Mutating a minibinder against a bacterial DUF6876 protein

The target is a DUF6876 domain-containing protein from bacteria.

Target sequence: MTDKAYATALEIYNNNTGSEHLYKRDCCPSMIYTDGVMDFAEILNAHWLIDMVYSYMYKVVENYNQTKDYFYVVQIAVKQNNQGYFEIYHEGYVNGEYNEHISVVKQKIPFIDLPFNIEEKITKYKFFLELNSENPLSFVFMLPREH

Starting binder sequence: SLVEEALERFQRGEAKNLAEALGMAVKEAFPDEPNLNVAYNSRSGVVVFVLKGGEEAEEIKKLIVEALEELIEKVEDEEQREKLKALKEVVEEQ

Computed backbone of the complex, before any changes:
Amino acid sequence: MTDKAYATALEIYNNNTGSEHLYKRDCCPSMIYTDGVMDFAEILNAHWLIDMVYSYMYKVVENYNQTKDYFYVVQIAVKQNNQGYFEIYHEGYVNGEYNEHISVVKQKIPFIDLPFNIEEKITKYKFFLELNSENPLSFVFMLPREH
Amino acid sequence: SLVEEALERFQRGEAKNLAEALGMAVKEAFPDEPNLNVAYNSRSGVVVFVLKGGEEAEEIKKLIVEALEELIEKVEDEEQREKLKALKEVVEEQ
Repeated sequence: MTDKAYATALEIYNNNTGSEHLYKRDCCPSMIYTDGVMDFAEILNAHWLIDMVYSYMYKVVENYNQTKDYFYVVQIAVKQNNQGYFEIYHEGYVNGEYNEHISVVKQKIPFIDLPFNIEEKITKYKFFLELNSENPLSFVFMLPREH
Repeated sequence: SLVEEALERFQRGEAKNLAEALGMAVKEAFPDEPNLNVAYNSRSGVVVFVLKGGEEAEEIKKLIVEALEELIEKVEDEEQREKLKALKEVVEEQ
């Protein structure tokens, strides 16, 4: 990937400050996603990411039922060799002490075709996954500036 | 077989690499398996197997590993072989 491809990814993040549409898959009612996530998937050929989040929603719902933590971060990390990982994590109290990184899912991905910043060893793409206050029983998968 | 289907899909240009083609073949072979999900985007080159455990998922895992081993032996492209090896390692760790 090139500096231009990474700049395109940054523009997707910067330009999506709110969403006009919400999208869902009929088979998977537990999650809806925003224009920004759709842009990311379409422009960066990354619908596999939406598939992955759907695949792990059962763990997110399970964790929500146990902890009542309703705000999660979805992260894709990519190295310059195109290897990396997918993670879903949240913050919260563990035994009375605040923990900023409680992992729910972490899975290695042997090949990620996403742009990377040549100035860094690892490029991270973060998304938010938050319980929908307007329509409970579903989560909203979004870019940070759409929050 | 999963290998034959993967090779045919790759030859037809449906996938960017053989690993992705195998993912499509697995998804088609086991479309209703609740403990298996396959994450991919046509021609992205990215494929992830989500194996949730259980007896049936373990049997499918073995079939995926066996298919990867066969593809690794057959493929002439070293870049493809390395991707298949990396995928096999990840699947085996699940």

Every structure and every verdict on binding here comes from computation, not from experiment.

Problem. The first mutant of the binder combines N41Q in strand 1, V90Q in helix 4, and K52W and Q94N in loops. How does it compare with the start?

Solution. Computed binding goes down sharply. Originally, N41 hydrogen-bonds to target N45 and the H47 backbone, K52 rests on target Y58, V90 meets target K108, and Q94 grazes target Q107. The mutant cannot be placed reliably, and no single mutation can be blamed. The start remains the current lead.

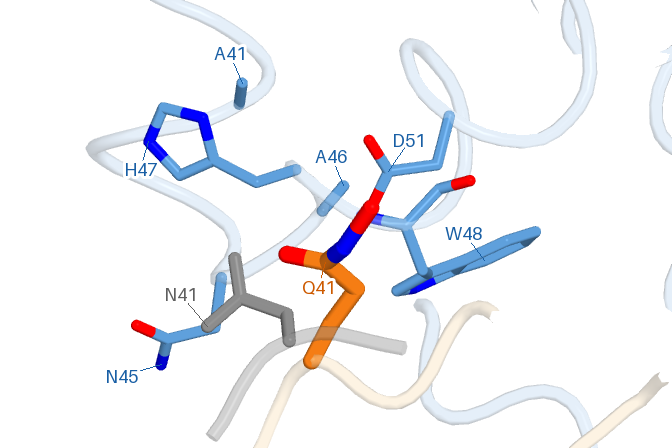
N41Q near target N45, H47 and W48, with the old side chain gray, the new one orange and target residues blue. Dashes in these pictures mark polar contacts in a single prediction; the text goes by what most predictions agree on, which may be fewer bonds.

Problem. What does K16R, a swap between positive side chains in a binder loop, do?

Solution. Computed binding goes down. K16 forms a salt bridge with target D113, whereas arginine finds no lasting partner despite its equal charge. Binder N41 also loses its hydrogen bonds, so the effect may extend beyond the loop.

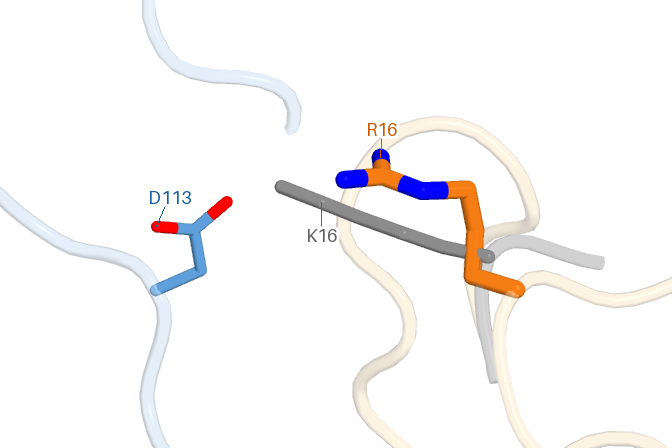
K16R beside target D113.

Problem. D32K reverses a charge in a binder loop. What follows?

Solution. Computed binding drops. Neither side chain keeps in touch with the target, yet binder K16 loses its salt bridge to target D113, and binder N41 lets go of target N45. The contacts do not explain this indirect effect.

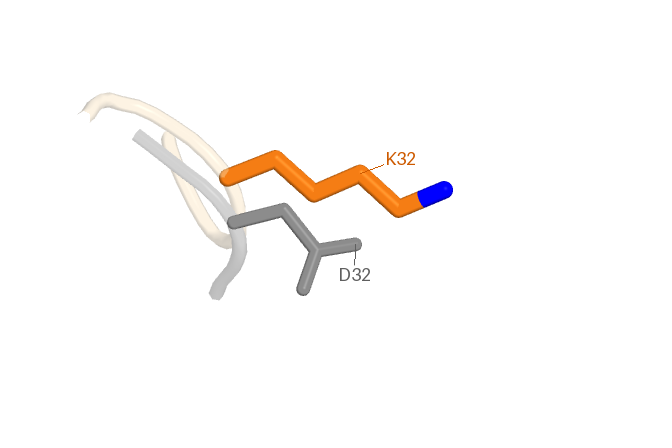
D32K, with no target residue near enough to draw.

Problem. How does the binder fare with N41E, which replaces an amide in strand 1 with a longer, acidic side chain?

Solution. Computed binding goes up, and this mutant becomes the current lead. Glutamate still lies against target N45 and W48 and bonds to the H47 backbone, though the hydrogen bond to N45 is gone. Binder R43 gains bonds to the backbone of target A41 and E42, and binder A39 trades target M52 for W48. These gains may outweigh the losses, which include binder K16's salt bridge.

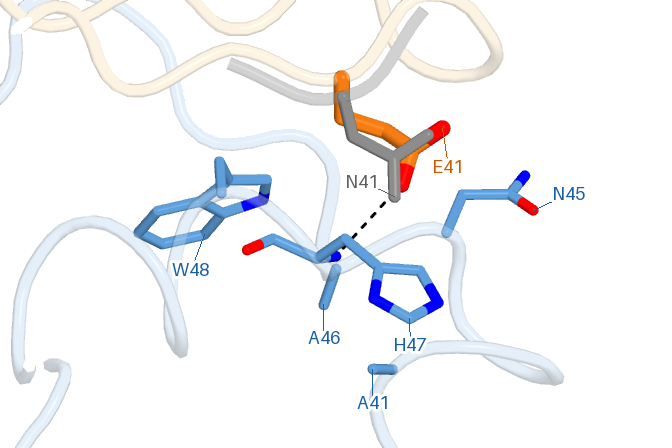
N41E among target A41, N45, H47 and W48.

Problem. E41I puts a branched hydrocarbon at the same binder position. What is the result?

Solution. Computed binding falls steeply, and no dependable complex is predicted. Isoleucine's side chain cannot reproduce glutamate's hydrogen bond to the target H47 backbone, which suggests that this site needs a polar group.

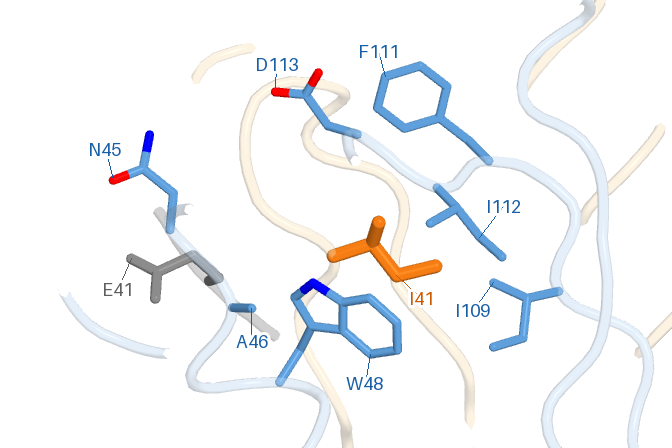
E41I laid onto the current lead's pose, with target N45, W48 and F111.

Problem. What happens when the binder takes N37H and V38Y in strand 1, V48W in strand 2 and L87Y in helix 4?

Solution. Computed binding goes far down. In the current lead, N37 hydrogen-bonds to target S55, V38 brushes target D51, V48 nestles against target M52 and I109, and L87 rests on target P110. The mutant's placement is uncertain. Its larger rings may crowd the interface, but their effects cannot be separated.

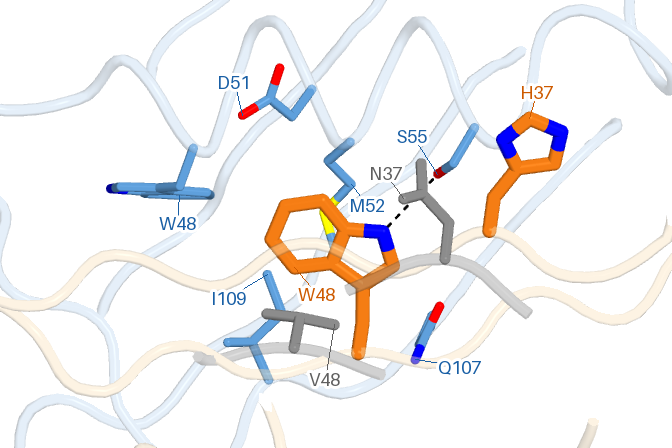
Binder V48W and N37H with target W48, M52, S55 and I109.

Problem. Which way does N37V, in binder strand 1, move the prediction?

Solution. Computed binding goes down. Valine still touches target S55 but cannot hydrogen-bond to it as asparagine does, and that bond is the likely cost.

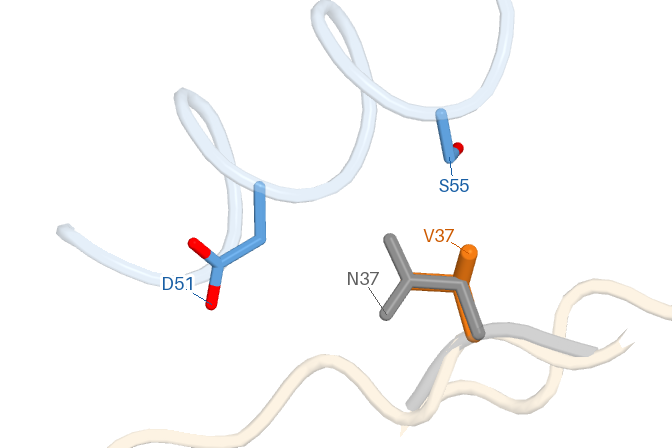
N37V near target D51 and S55.

Problem. L87M gives binder helix 4 a more flexible nonpolar side chain. What is its effect?

Solution. Computed binding stays about level, and the current lead keeps leucine. Both residues sit against target P110, so a similar size and character seem to suffice. Elsewhere, the binder's Y40 backbone gains a bond to target D51, while binder V46 parts from target I112.

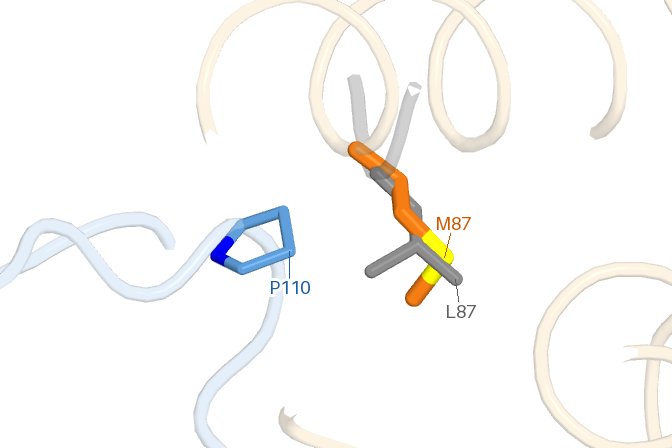
L87M beside target P110.

Problem. How does a binder fare with E41K in strand 1, K52F in a loop, and L87M and V90L in helix 4?

Solution. There is a large fall in computed binding, with no trustworthy pose to inspect. The mutations alter the partners of target N45, H47 and W48 (E41), Y58 (K52), P110 (L87 and V90) and K108 (V90). L87M alone is neutral. The charge reversal at position 41 is a plausible cause, but it is not isolated.

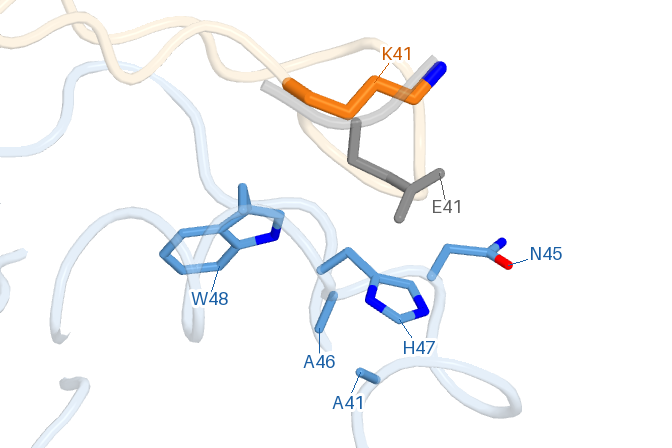
E41K laid onto the current lead's pose, near target N45, H47 and W48.

Problem. R43M removes a positive charge from a binder loop. What comes of it?

Solution. Computed binding declines. Arginine hydrogen-bonds to target N45 and the backbone of A41 and E42, while methionine bonds to N45 only through its own backbone. Binder A39 and E41 also leave target W48. Recovering binder K16's salt bridge apparently does not compensate.

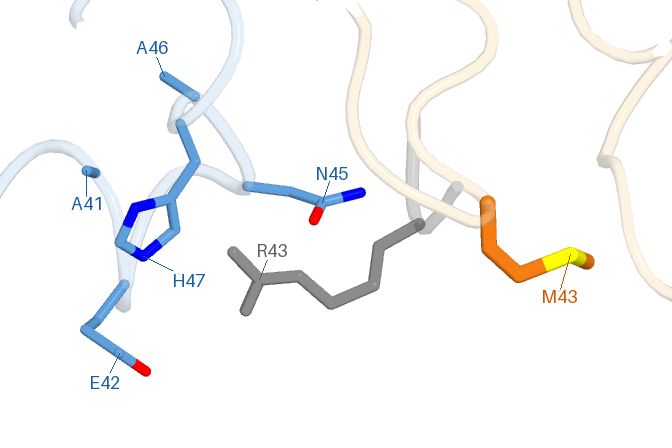
R43M with target A41, E42 and N45.

Problem. What about R43F, which places an aromatic ring in that loop?

Solution. Computed binding goes down a long way. Phenylalanine leans on target N45 but makes none of arginine's hydrogen bonds. Binder A39, S44 and V46 lose touch with target W48, D113 and F111, respectively. A rigid, nonpolar ring seems to suit this polar patch even less than methionine does.

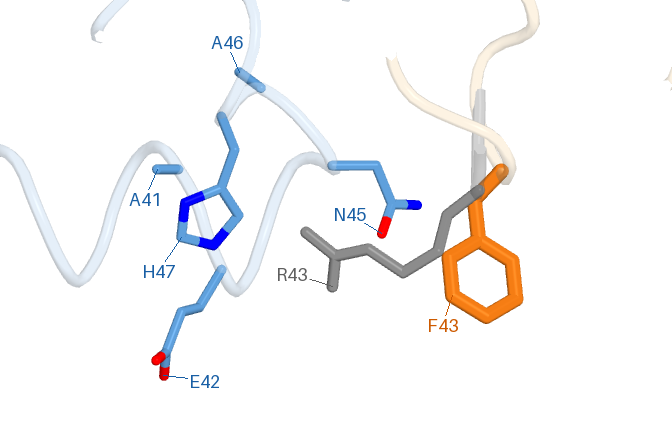
R43F with target A41, E42 and N45.

Problem. N37D turns an amide in binder strand 1 into an acid of similar shape. How does the prediction respond?

Solution. Computed binding rises, so the current lead now carries N37D and N41E. Aspartate touches and hydrogen-bonds to target S55 just as asparagine does, while binder R43 loses its bonds to the target backbone. The contacts alone do not explain the gain, though a carboxylate may accept serine's hydrogen bond more strongly.

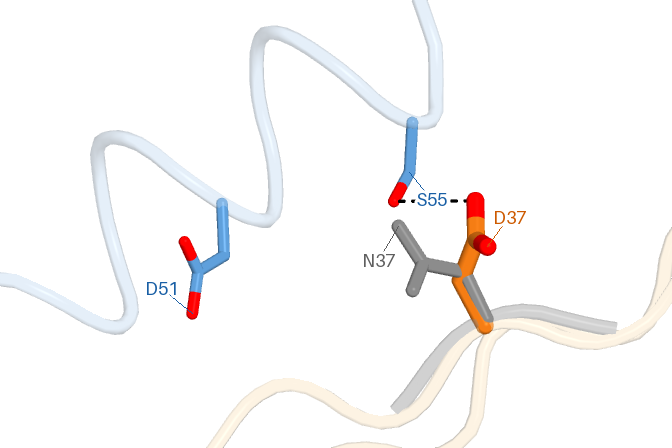
N37D near target D51 and S55.

Problem. What does L87R, adding a charge to binder helix 4, do?

Solution. It sends computed binding far down and leaves the binder without a reliable placement. Leucine covers the nonpolar ring of target P110, which is probably a poor partner for a long, charged side chain.

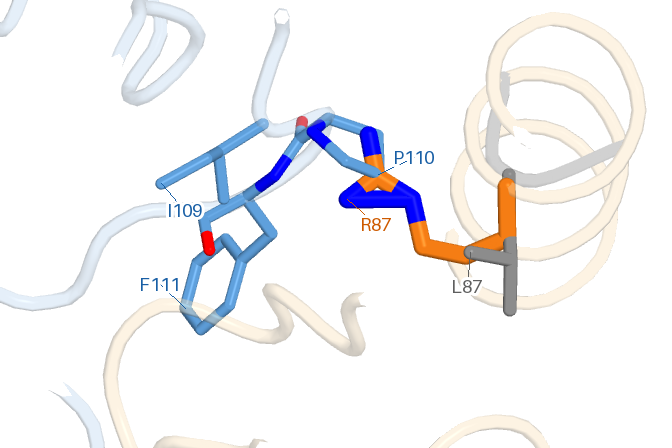
L87R laid onto the current lead's pose, with target I109, P110 and F111.

Problem. The binder receives E20D in helix 2, A39F in strand 1, V50L in strand 2 and Q94L at its tail. What is the outcome?

Solution. Computed binding drops heavily. Beforehand, A39 fits against target W48 and D51, V50 meets target S55 and Y56, Q94 skims target Y56 and Q107, and E20 has no stable partner on the target. Extra bulk on the strands may be responsible, but no credible complex emerges to show it.

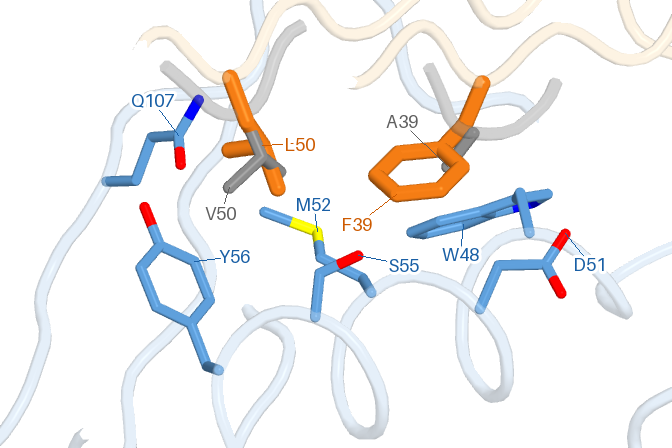
A39F and V50L with target W48, D51, S55 and Y56.

Problem. The binder receives A39M in strand 1, L51F in strand 2, A86L in helix 4 and Q94L at its tail. How does this set fare?

Solution. Computed binding goes up, and all four mutations join the current lead. M39 contacts target D51 and M52, where alanine met W48 and D51. L86 settles onto target Q83 and P110, and L94 onto target Q107, all only grazed before. F51 brushes target Y58, where leucine had no steady contact, and binder K52 now rests on target S55. Fuller packing probably helps, but no one mutation can take the credit.

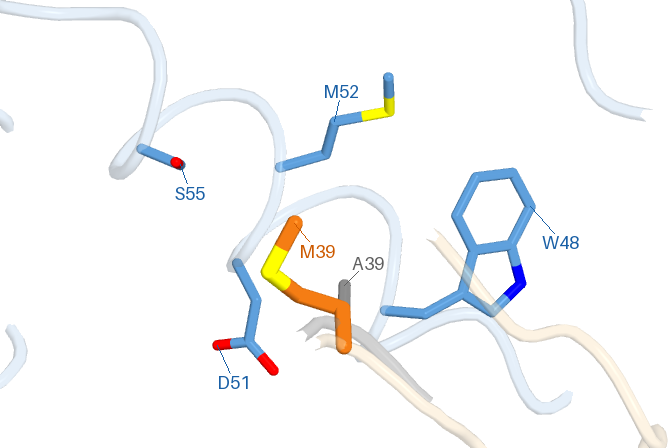
A39M with target W48, D51 and M52.

Problem. How does D37I, a nonpolar replacement in binder strand 1, compare?

Solution. Computed binding goes down. Isoleucine touches target S55 without aspartate's hydrogen bond, and binder K52 loses its hold on that serine too. As with valine, packing alone appears insufficient here.

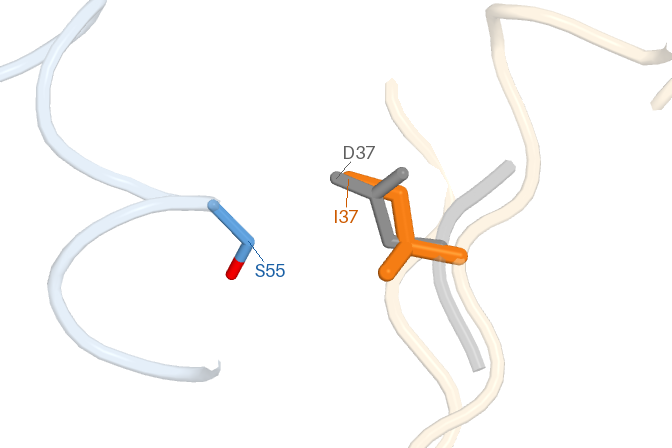
D37I beside target S55.

Problem. L87A shortens a side chain in binder helix 4. What results?

Solution. Computed binding falls. Alanine hardly reaches target P110, which leucine covers. Binder N17 and V47 pick up contacts with target F111, but these seemingly do not make up the difference.

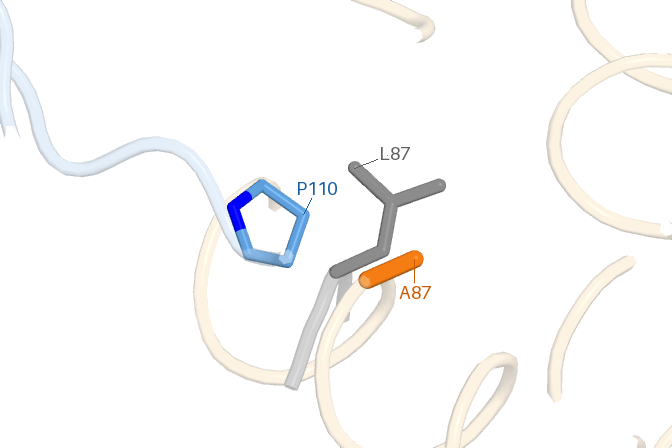
L87A beside target P110.

The best design overall carries N37D, A39M, N41E, L51F, A86L and Q94L. Its computed binding is far above that of the start, and its interface is predicted with confidence.

Final binder sequence: SLVEEALERFQRGEAKNLAEALGMAVKEAFPDEPNLDVMYESRSGVVVFVFKGGEEAEEIKKLIVEALEELIEKVEDEEQREKLKLLKEVVEEL

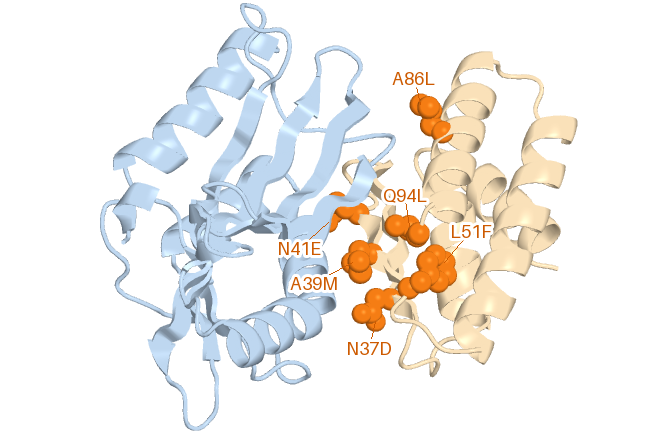
The final complex, with the target pale blue, the binder pale orange and side chains that differ from the start as orange spheres.

Against this target, the predictions favor hydrogen-bonding side chains around a nonpolar center. Of the binder residues tried, aspartate does best at 37, facing target S55, glutamate at 41, against target N45 and W48, and arginine at 43, beside target N45. In the center, binder V46, V48 and V50 cover target W48, M52, Y56, I109, F111 and I112, while the binder's F49 backbone bonds to target Q107.

Binder position 87 is predicted to need a medium-sized nonpolar side chain, leucine or methionine, over target P110. Binder M39, F51, L86 and L94 are favored as a group. The predictions argue against nonpolar replacements at 37, 41 and 43, against arginine or alanine at 87, and against K16R and D32K. They also disfavor the combinations that put aromatic rings at binder 39 or 48, although those rings are never tested alone.